# Fitting a nanobody to yeast Regulator of rDNA transcription protein 13

A tryptophan, with its broad aromatic ring, stands out on one face of Regulator of rDNA transcription protein 13 from Saccharomyces cerevisiae. This protein is our target, and the binder is a nanobody. Every structure and outcome here is computed, and none comes from a binding experiment.

Target sequence: MKCLYILSGHTDRIYSTIYDHERKRCISASMDTTIRIWDLENIRNNGECSYATNSASPCAKILGAMYTLRGHRALVGLLGLSDKFLVSASVDGSIRCWDANTYFLKHFFDHTQLNTITALHVSDEVLVSGSEGLLNIYDLNSGLLVRSDTLSGADNVWNVSFKDNTLVAAVERDKRNLLEILDFS

Starting nanobody: QLQLQESGPGLVKPSETLSLTCTVSGGSSPNVITFYGWIRQPPGKGLEWIGHIDERGSAFYNPSLENRVTISVDTSKNQFSLKLSSVTAADTAVYYCARLELNVEENTLKDYRGQGTLVTVSS

Co-folded model of the target and the binder:
């Protein structure tokens, strides 16, 4: 086993990472409130490159970030990735949707009755977001909220998954933990 | 059952320091990253994030408050605290403590909140 790369740039604890297999890119979120991206397919797309000179990993290449995504004002709690979209949810209830290839901001969703986003599902068409008792569905191509409060008074939403017009939600309802399956066809 | 309870004075004079403590009871979830935080809701307004601190003591604060706020953790007592200095009437709010549990493998966040405590800033 050999360390090939050291991905530098974050200035505080890193607690979420995604590897984009299709683009060979590493994506990370940090306590420094930024999201950073490194290109592992074409390393020249990254920031300044150098070599580490330590006994554990001699000559490992140090890569600066290709992109730094800014704008979140609180801890980024969740990341989601599809072929078309990168989505980031902050603990203040705001959600940002970025182009998965260029990382330009495409949409911003701000919940005025702010609850922490506890679960997130991203596809090439939809974003499903869960918070305390509330589940919203957004059309990611238009940026419009399509459906709100889909679970009708669940106490908590622990996890969500959406595929082929079927939503599966892990919820708490009246002190019971349930999987609820909803059909949108 | 994980429970959070805020405690501290309900009345604070202007220019003094607001001080609150949150006591956490019950077990913690395994294999999660934990953050402790404070949120407030002024009368008739939305929730405002104050800040969070991780288990190492590294804190991140709302920029509008960062020069007046300190959050600290006392792991020996299962407590964390908020100090907000130089308060004014604008700091009157219901204050909630929160424990966030991030499960990176599941890409989920659990947010446990206390019942909230009203703090009034008045002469």
């Amino acid at each position: 086993m050999k360390c090939l790369y050291i991905l530098s740039g974050h200035t505080d604890r890193i607690y979420s990472t995604i590897y984009d297999h299709e683009r060979k890119r590493c994506i990370s979120a940090s306590m420094d409130t930024t999201i950073r991206i490194w290109d592992l397919e074409n390393i020249r797309n990254n920031g300044e490159c150098s070599y580490a000179t330590n006994s554990a990993s001699p000559c490992a290449k140090i890569l600066g970030a290709m992109y730094t995504l800014r704008g979140h004002r609180a801890l980024v709690g969740l990341l989601g990735l599809s072929d078309k979209f990168l989505v980031s949810a902050s603990v203040d209830g705001s959600i940002r949707c970025w182009d998965a290839n260029t990382y330009f901001l495409k949409h911003f969703f701000d919940h005025t009755q702010l609850n922490t986003i506890t679960a997130l599902h991203v596809s090439d068409e939809v974003l499903v977001s869960g918070s305390e008792g509330l589940l919203n569905i957004y059309d990611l191509n238009s940026g419009l909220l399509v459906r709100s409060d889909t679970l009708s008074g669940a106490d908590n939403v622990w996890n969500v998954s959406f595929k082929d017009n079927t939503l599966v939600a892990a919820v708490e309802r009246d002190k019971r933990n349930l999987l609820e399956i909803l059909d949108f066809s | 059952q994980l429970q959070l309870q805020e405690s501290g004075p309900g009345l604070v004079k202007p220019s003094e320091t607001l001080s609150l403590t949150c006591t956490v009871s019950g077990g913690s979830s395994p294999n999660v990253i934990t953050f402790y935080g404070w949120i407030r809701q002024p009368p008739g307004k939305g929730l405002e994030w104050i800040g969070h601190i991780d288990e190492r003591g590294s804190a991140f604060y709302n920029p509008s408050l960062e020069n007046r706020v300190t959050i600290s953790v006392d792991t020996s007592k299962n407590q964390f605290s908020l100090k907000l200095s130089s308060v004014t009437a604008a700091d009157t709010a219901v204050y909630y403590c929160a424990r966030l549990e991030l499960n990176v493998e599941e890409n989920t966040l659990k947010d446990y909140r206390g019942q909230g405590t009203l703090v009034t800033v008045s002469s």

Residues are numbered sequentially along each chain, with no antibody scheme. Each step mutates the best design so far.

## CDR loops and the binding pose

Step 1 combines E55D and F60N in CDR2 with K110R in CDR3. The starting nanobody cannot be placed reliably on the target, so the old residues have no assignable contacts. Computed binding stays about level, and the start is retained. The variant does settle into a pose: Asp55 forms a salt bridge with target Arg13, Asn60 touches target Met31 and hydrogen-bonds to its backbone, and Arg110 lies against target Trp158.

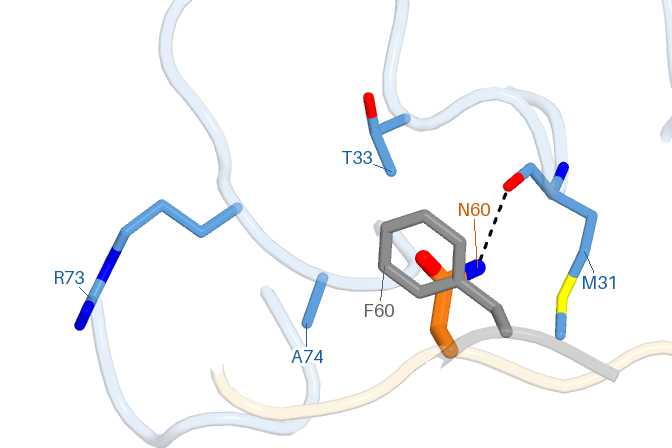
F60N near target Met31, Thr33, Arg73 and Ala74, with the old side chain gray, the new one orange and target residues blue. Each close-up shows one of several predicted models, with close polar atoms joined by dashes; the discussion ignores those that don't recur across predictions.

Step 2 applies just E55D and K110R to the start. Again, predicted affinity hardly moves, and neither is kept. Asp55 pairs with target Arg13, while Arg110 touches target Trp158 and hydrogen-bonds to its backbone. Plausible contacts alone do not guarantee a gain.

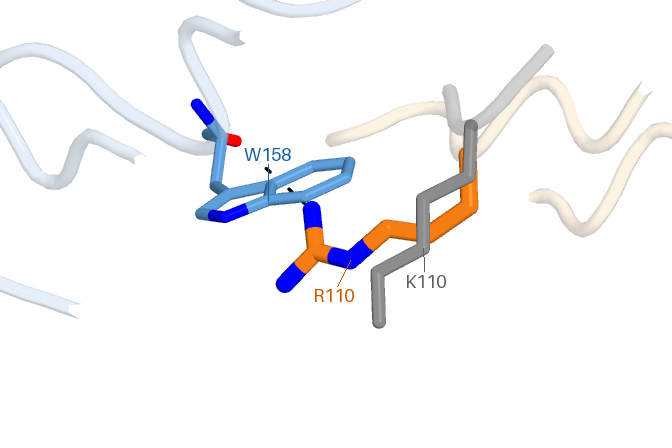
K110R beside target Trp158.

Step 3, K110F, puts an aromatic ring in place of the same lysine. This is predicted to weaken binding. The placement remains uncertain, so contacts cannot explain why.

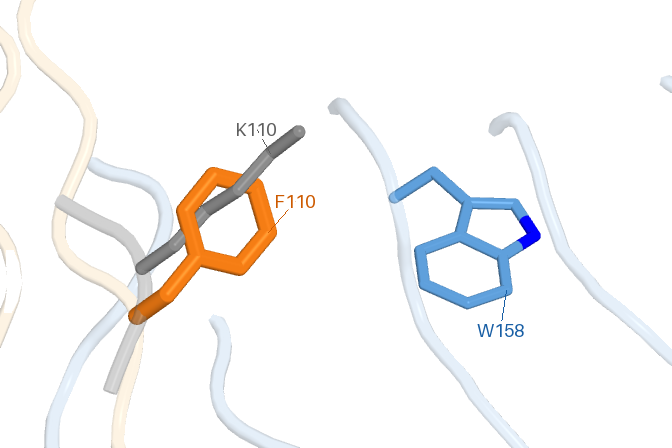
K110F beside target Trp158.

Step 4 changes all three CDRs of the start with I33E, R56N and L109Y. Computed binding goes down. With no reliable pose and three simultaneous mutations, none can be singled out.

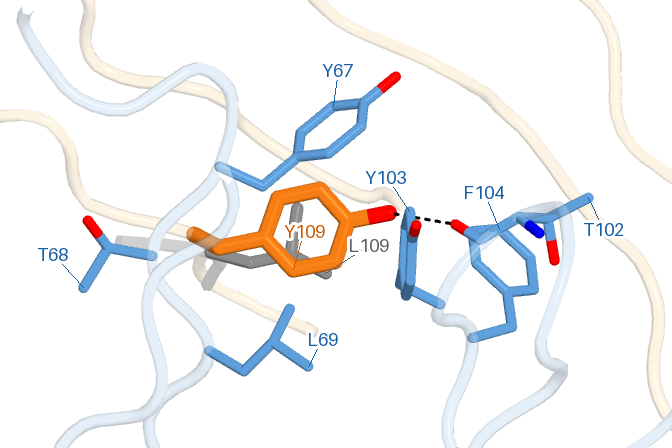
L109Y near target Tyr67, Leu69, Tyr103 and Phe104, with the old binder overlaid on the new pose.

## Around target Met31, Thr116 and Trp158

Step 5 introduces F60L in CDR2 and D111H in CDR3, still with no earlier contacts for comparison. The pair is predicted to boost binding and gives the best design so far. Leu60 nestles against target Met31, Thr33 and Ala74, and His111 meets target Thr116. Leucine may fit this largely nonpolar patch better than a rigid ring, or losing the aspartate's charge may help; the step does not separate them.

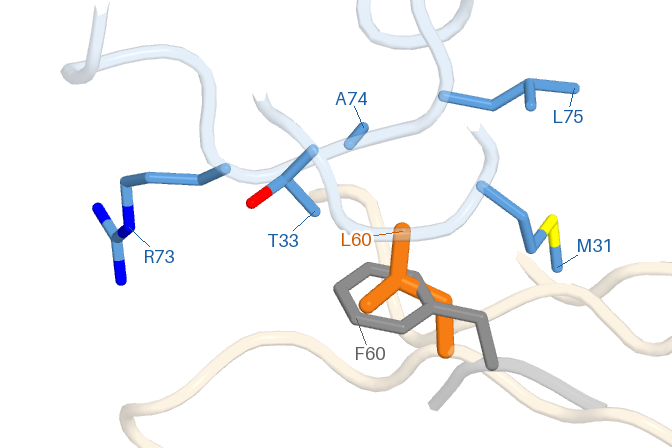
F60L among target Met31, Thr33, Ala74 and Leu75.

Step 6, L109S, shrinks a CDR3 leucine that rests on target Gly77 and Thr116. Predicted affinity falls steeply. The nanobody no longer docks convincingly, suggesting that a small polar serine cannot replace the leucine's nonpolar bulk.

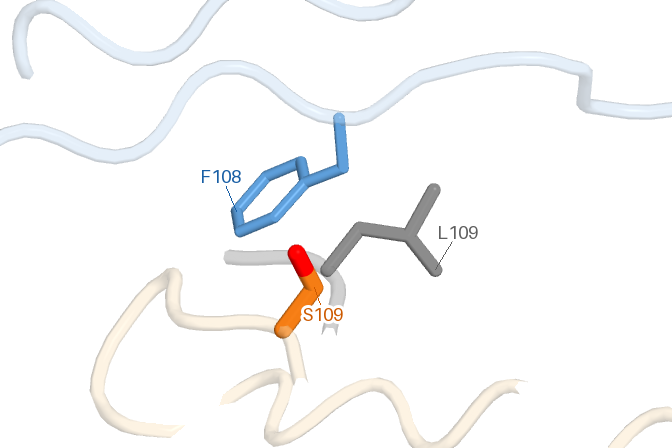
L109S near target Phe108, with the old binder overlaid on the new pose.

In step 7, H111L replaces the histidine touching target Thr116. The mutation is predicted to diminish binding. Leu111 contacts target Leu114 and uses its backbone to hydrogen-bond to Thr116. Other contacts shift too: binder Ile33 moves from target Arg13 to Tyr15, and binder His52 leaves target Val91. Histidine's flat, polar ring may suit this loop better.

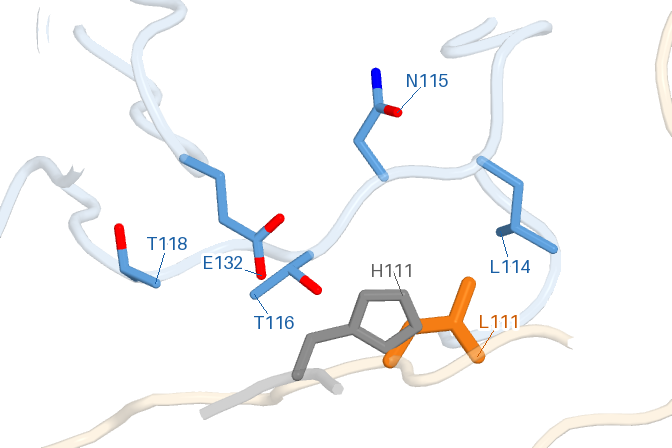
H111L beside target Leu114, Asn115 and Thr116.

Step 8, L109N, exchanges the leucine against target Gly77 and Thr116 for a polar residue of similar size. Computed binding goes down, and the pose becomes uncertain. Together with the serine result, this suggests that hydrophobic character matters here.

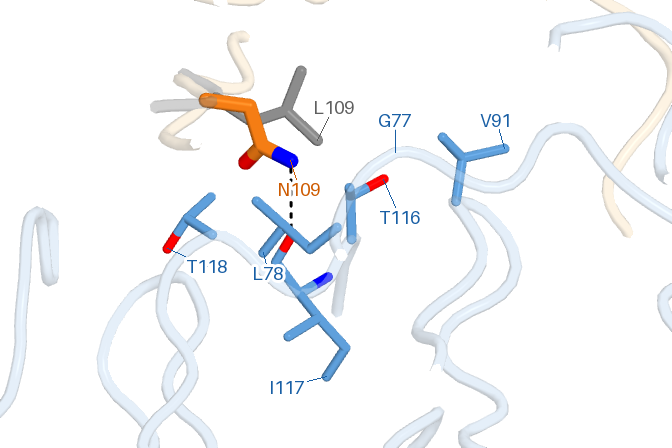
L109N near target Gly77, Leu78, Val91 and Thr116.

Step 9 makes K110R alone, at a lysine that now leans on target Trp158. Predicted affinity rises slightly, and the mutation joins F60L and D111H. Arg110 keeps the tryptophan contact, perhaps covering the ring better with its flat guanidinium group. Binder Ile33 also reaches target Tyr15, and binder Asn107 gains a hydrogen bond to the backbone of target Leu79.

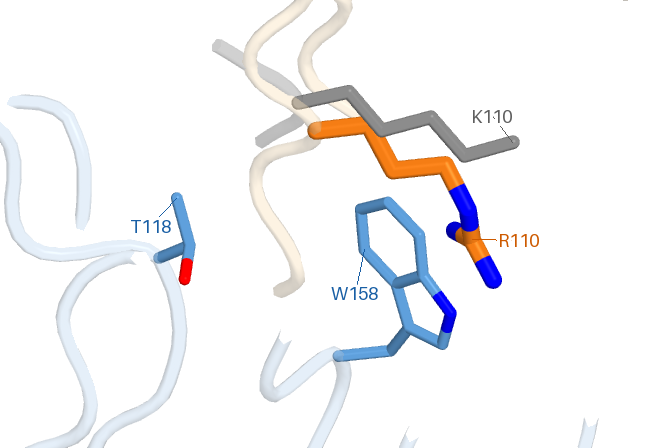
K110R with target Thr118 and Trp158.

## CDR2 and target Arg13

Step 10 pairs D54M with N107V. Asp54 forms a salt bridge with target Arg13, and Asn107 in CDR3 holds the hydrogen bond to target Leu79. The combination is predicted to weaken binding greatly. No dependable pose survives. Neither nonpolar side chain can make the old polar interaction, so either loss could be responsible.

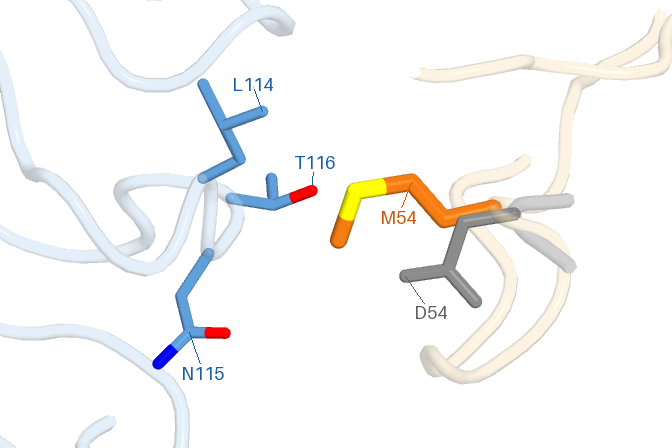
D54M near target Leu114, Asn115 and Thr116, with the old binder overlaid on the new pose.

Step 11, R56S, removes an arginine that presses against target Arg13 despite their shared positive charge. Computed binding probably goes down, so Arg56 stays. Ser56 hydrogen-bonds to Arg13, but binder Glu55 loses its salt bridge to that residue, and binder Phe35 and Trp49 part from target Met31 and Asp92, respectively. These losses may outweigh the relief from repulsion.

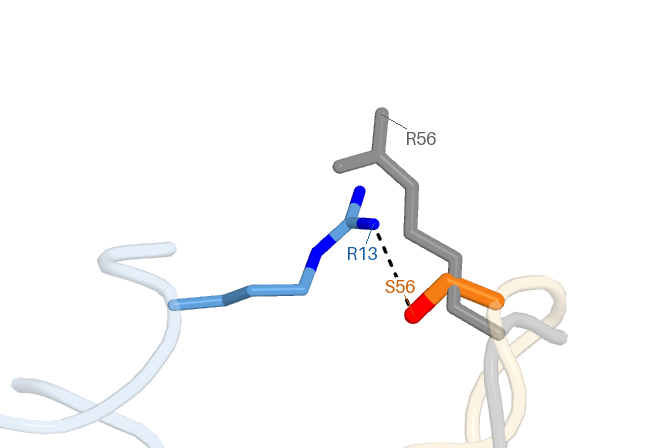
R56S beside target Arg13.

With D54E, step 12 lengthens the acid paired with target Arg13 by one carbon. Predicted affinity probably falls, and Asp54 is retained. Glu54 preserves the bridge and touches target Tyr15, yet neighboring Glu55 loses its own bridge and binder Leu60 leaves target Leu75. Although new contacts appear elsewhere, the longer side chain may nudge CDR2 out of place.

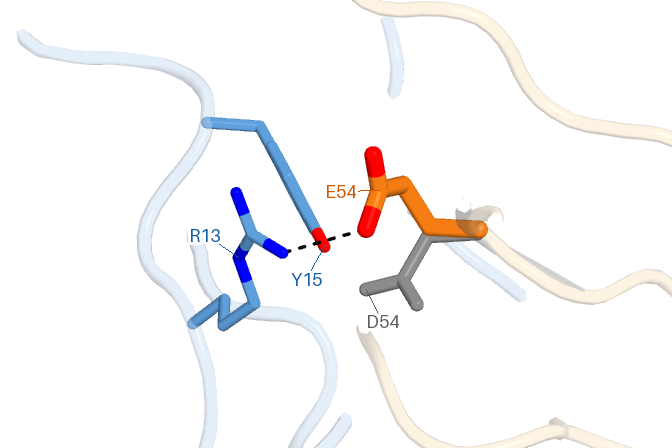
D54E with target Arg13 and Tyr15.

Step 13 brings S28P, E55D and V104P. Ser28 in CDR1 has no lasting target contact, Glu55 pairs with target Arg13, and Val104 in CDR3 touches target Tyr15. The set is predicted to strengthen binding slightly, and all three carry forward. Asp55 keeps the bridge, Pro28 stays clear of the target, and Pro104 only grazes Tyr15. Binder Asn107 loses its hydrogen bond to target Leu79, which therefore looks dispensable. The prolines might stiffen their loops, but no mutation is isolated here.

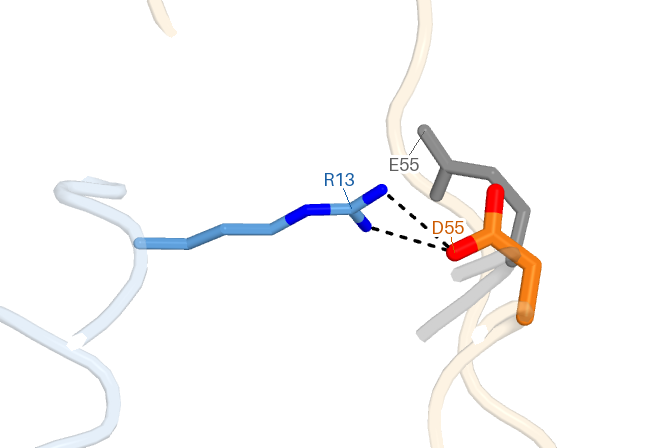
E55D beside target Arg13.

## The edges of CDR3 and CDR2

Step 14, E106A, trims a CDR3 glutamate with no persistent partner on the target. Computed binding goes up, making this the best design so far. Ala106 has no partner either, and binder His52 loses touch with target Val91, so contacts do not explain the gain. Reduced negative charge or an altered loop shape might.

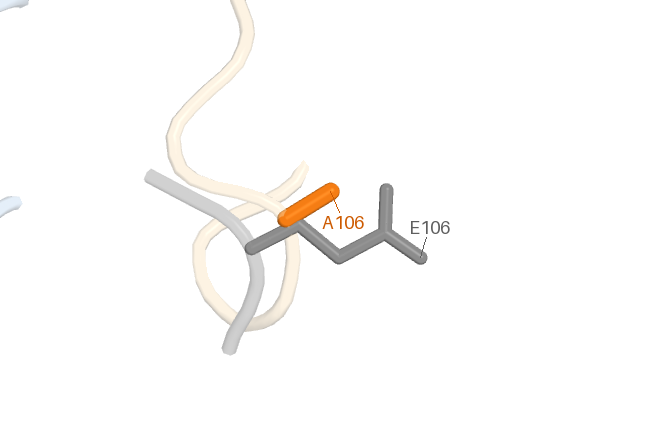
E106A, with no target residue near enough to draw.

Step 15, R56F, replaces the arginine that lies against target Arg13 and now also forms a salt bridge with target Asp12. Predicted affinity is essentially unchanged, and Arg56 remains. Phe56 still rests on Arg13, which gains a hydrogen bond from binder Ser58 and loses its bridge to binder Asp55. Set beside the serine result, this suggests that bulk matters more than charge at position 56.

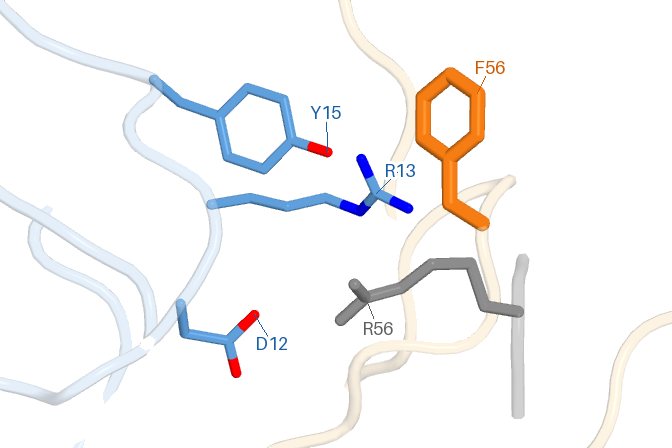
R56F with target Asp12, Arg13 and Tyr15.

Step 16, E101F, changes another CDR3 glutamate lacking a stable target contact. It is predicted to boost binding and is kept. Phe101 makes no stable contact itself, while binder His52 gains target Met31 and binder Leu100 leaves target Thr116. The effect seems indirect, possibly again through charge or loop shape.

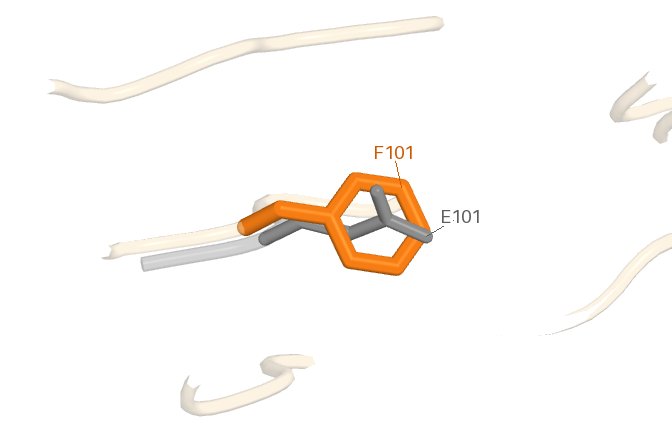
E101F, with no target residue near enough to draw.

## The whole interface

The best design overall comes from step 16 and carries S28P, E55D, F60L, E101F, V104P, E106A, K110R and D111H. Its predicted binding is far stronger than the start's, although the interface is modelled with only moderate confidence.

Final nanobody: QLQLQESGPGLVKPSETLSLTCTVSGGPSPNVITFYGWIRQPPGKGLEWIGHIDDRGSALYNPSLENRVTISVDTSKNQFSLKLSSVTAADTAVYYCARLFLNPEANTLRHYRGQGTLVTVSS

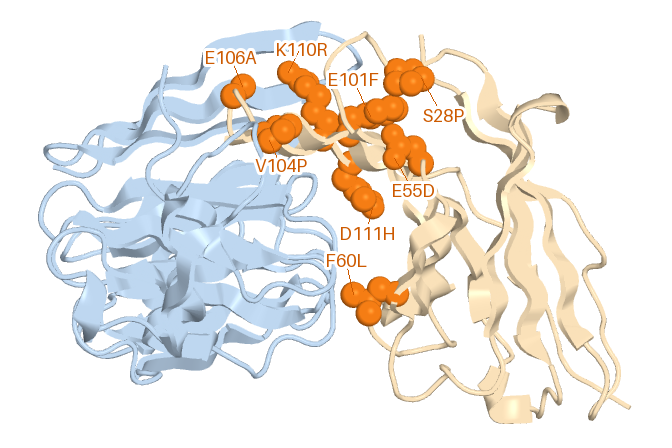
The final complex, with the target pale blue, the binder pale orange and side chains that differ from the start as orange spheres.

In CDR2, the predictions favor acids at binder positions 54 and 55 facing target Arg13, probably with the shorter aspartate at 54, where it also hydrogen-bonds to target Tyr15. Position 56 appears to prefer a large side chain. Leu60 covers target Thr33 and Ala74, supported by binder Phe35 against target Tyr15, Met31 and Leu75, and by framework Trp49 against target Arg73, Ala74 and Asp92.

In CDR3, they favor a hydrophobic leucine at 109 against target Leu78 and Thr116, arginine narrowly over lysine at 110 against target Trp158, and histidine over leucine at 111. Uncharged residues do better than glutamate at 101 and 106, even without steady contact. The changes to avoid, by these predictions, are small polar residues at 109, phenylalanine at 110 (tried only in the starting design), and nonpolar replacement of Asp54 and Asn107 together.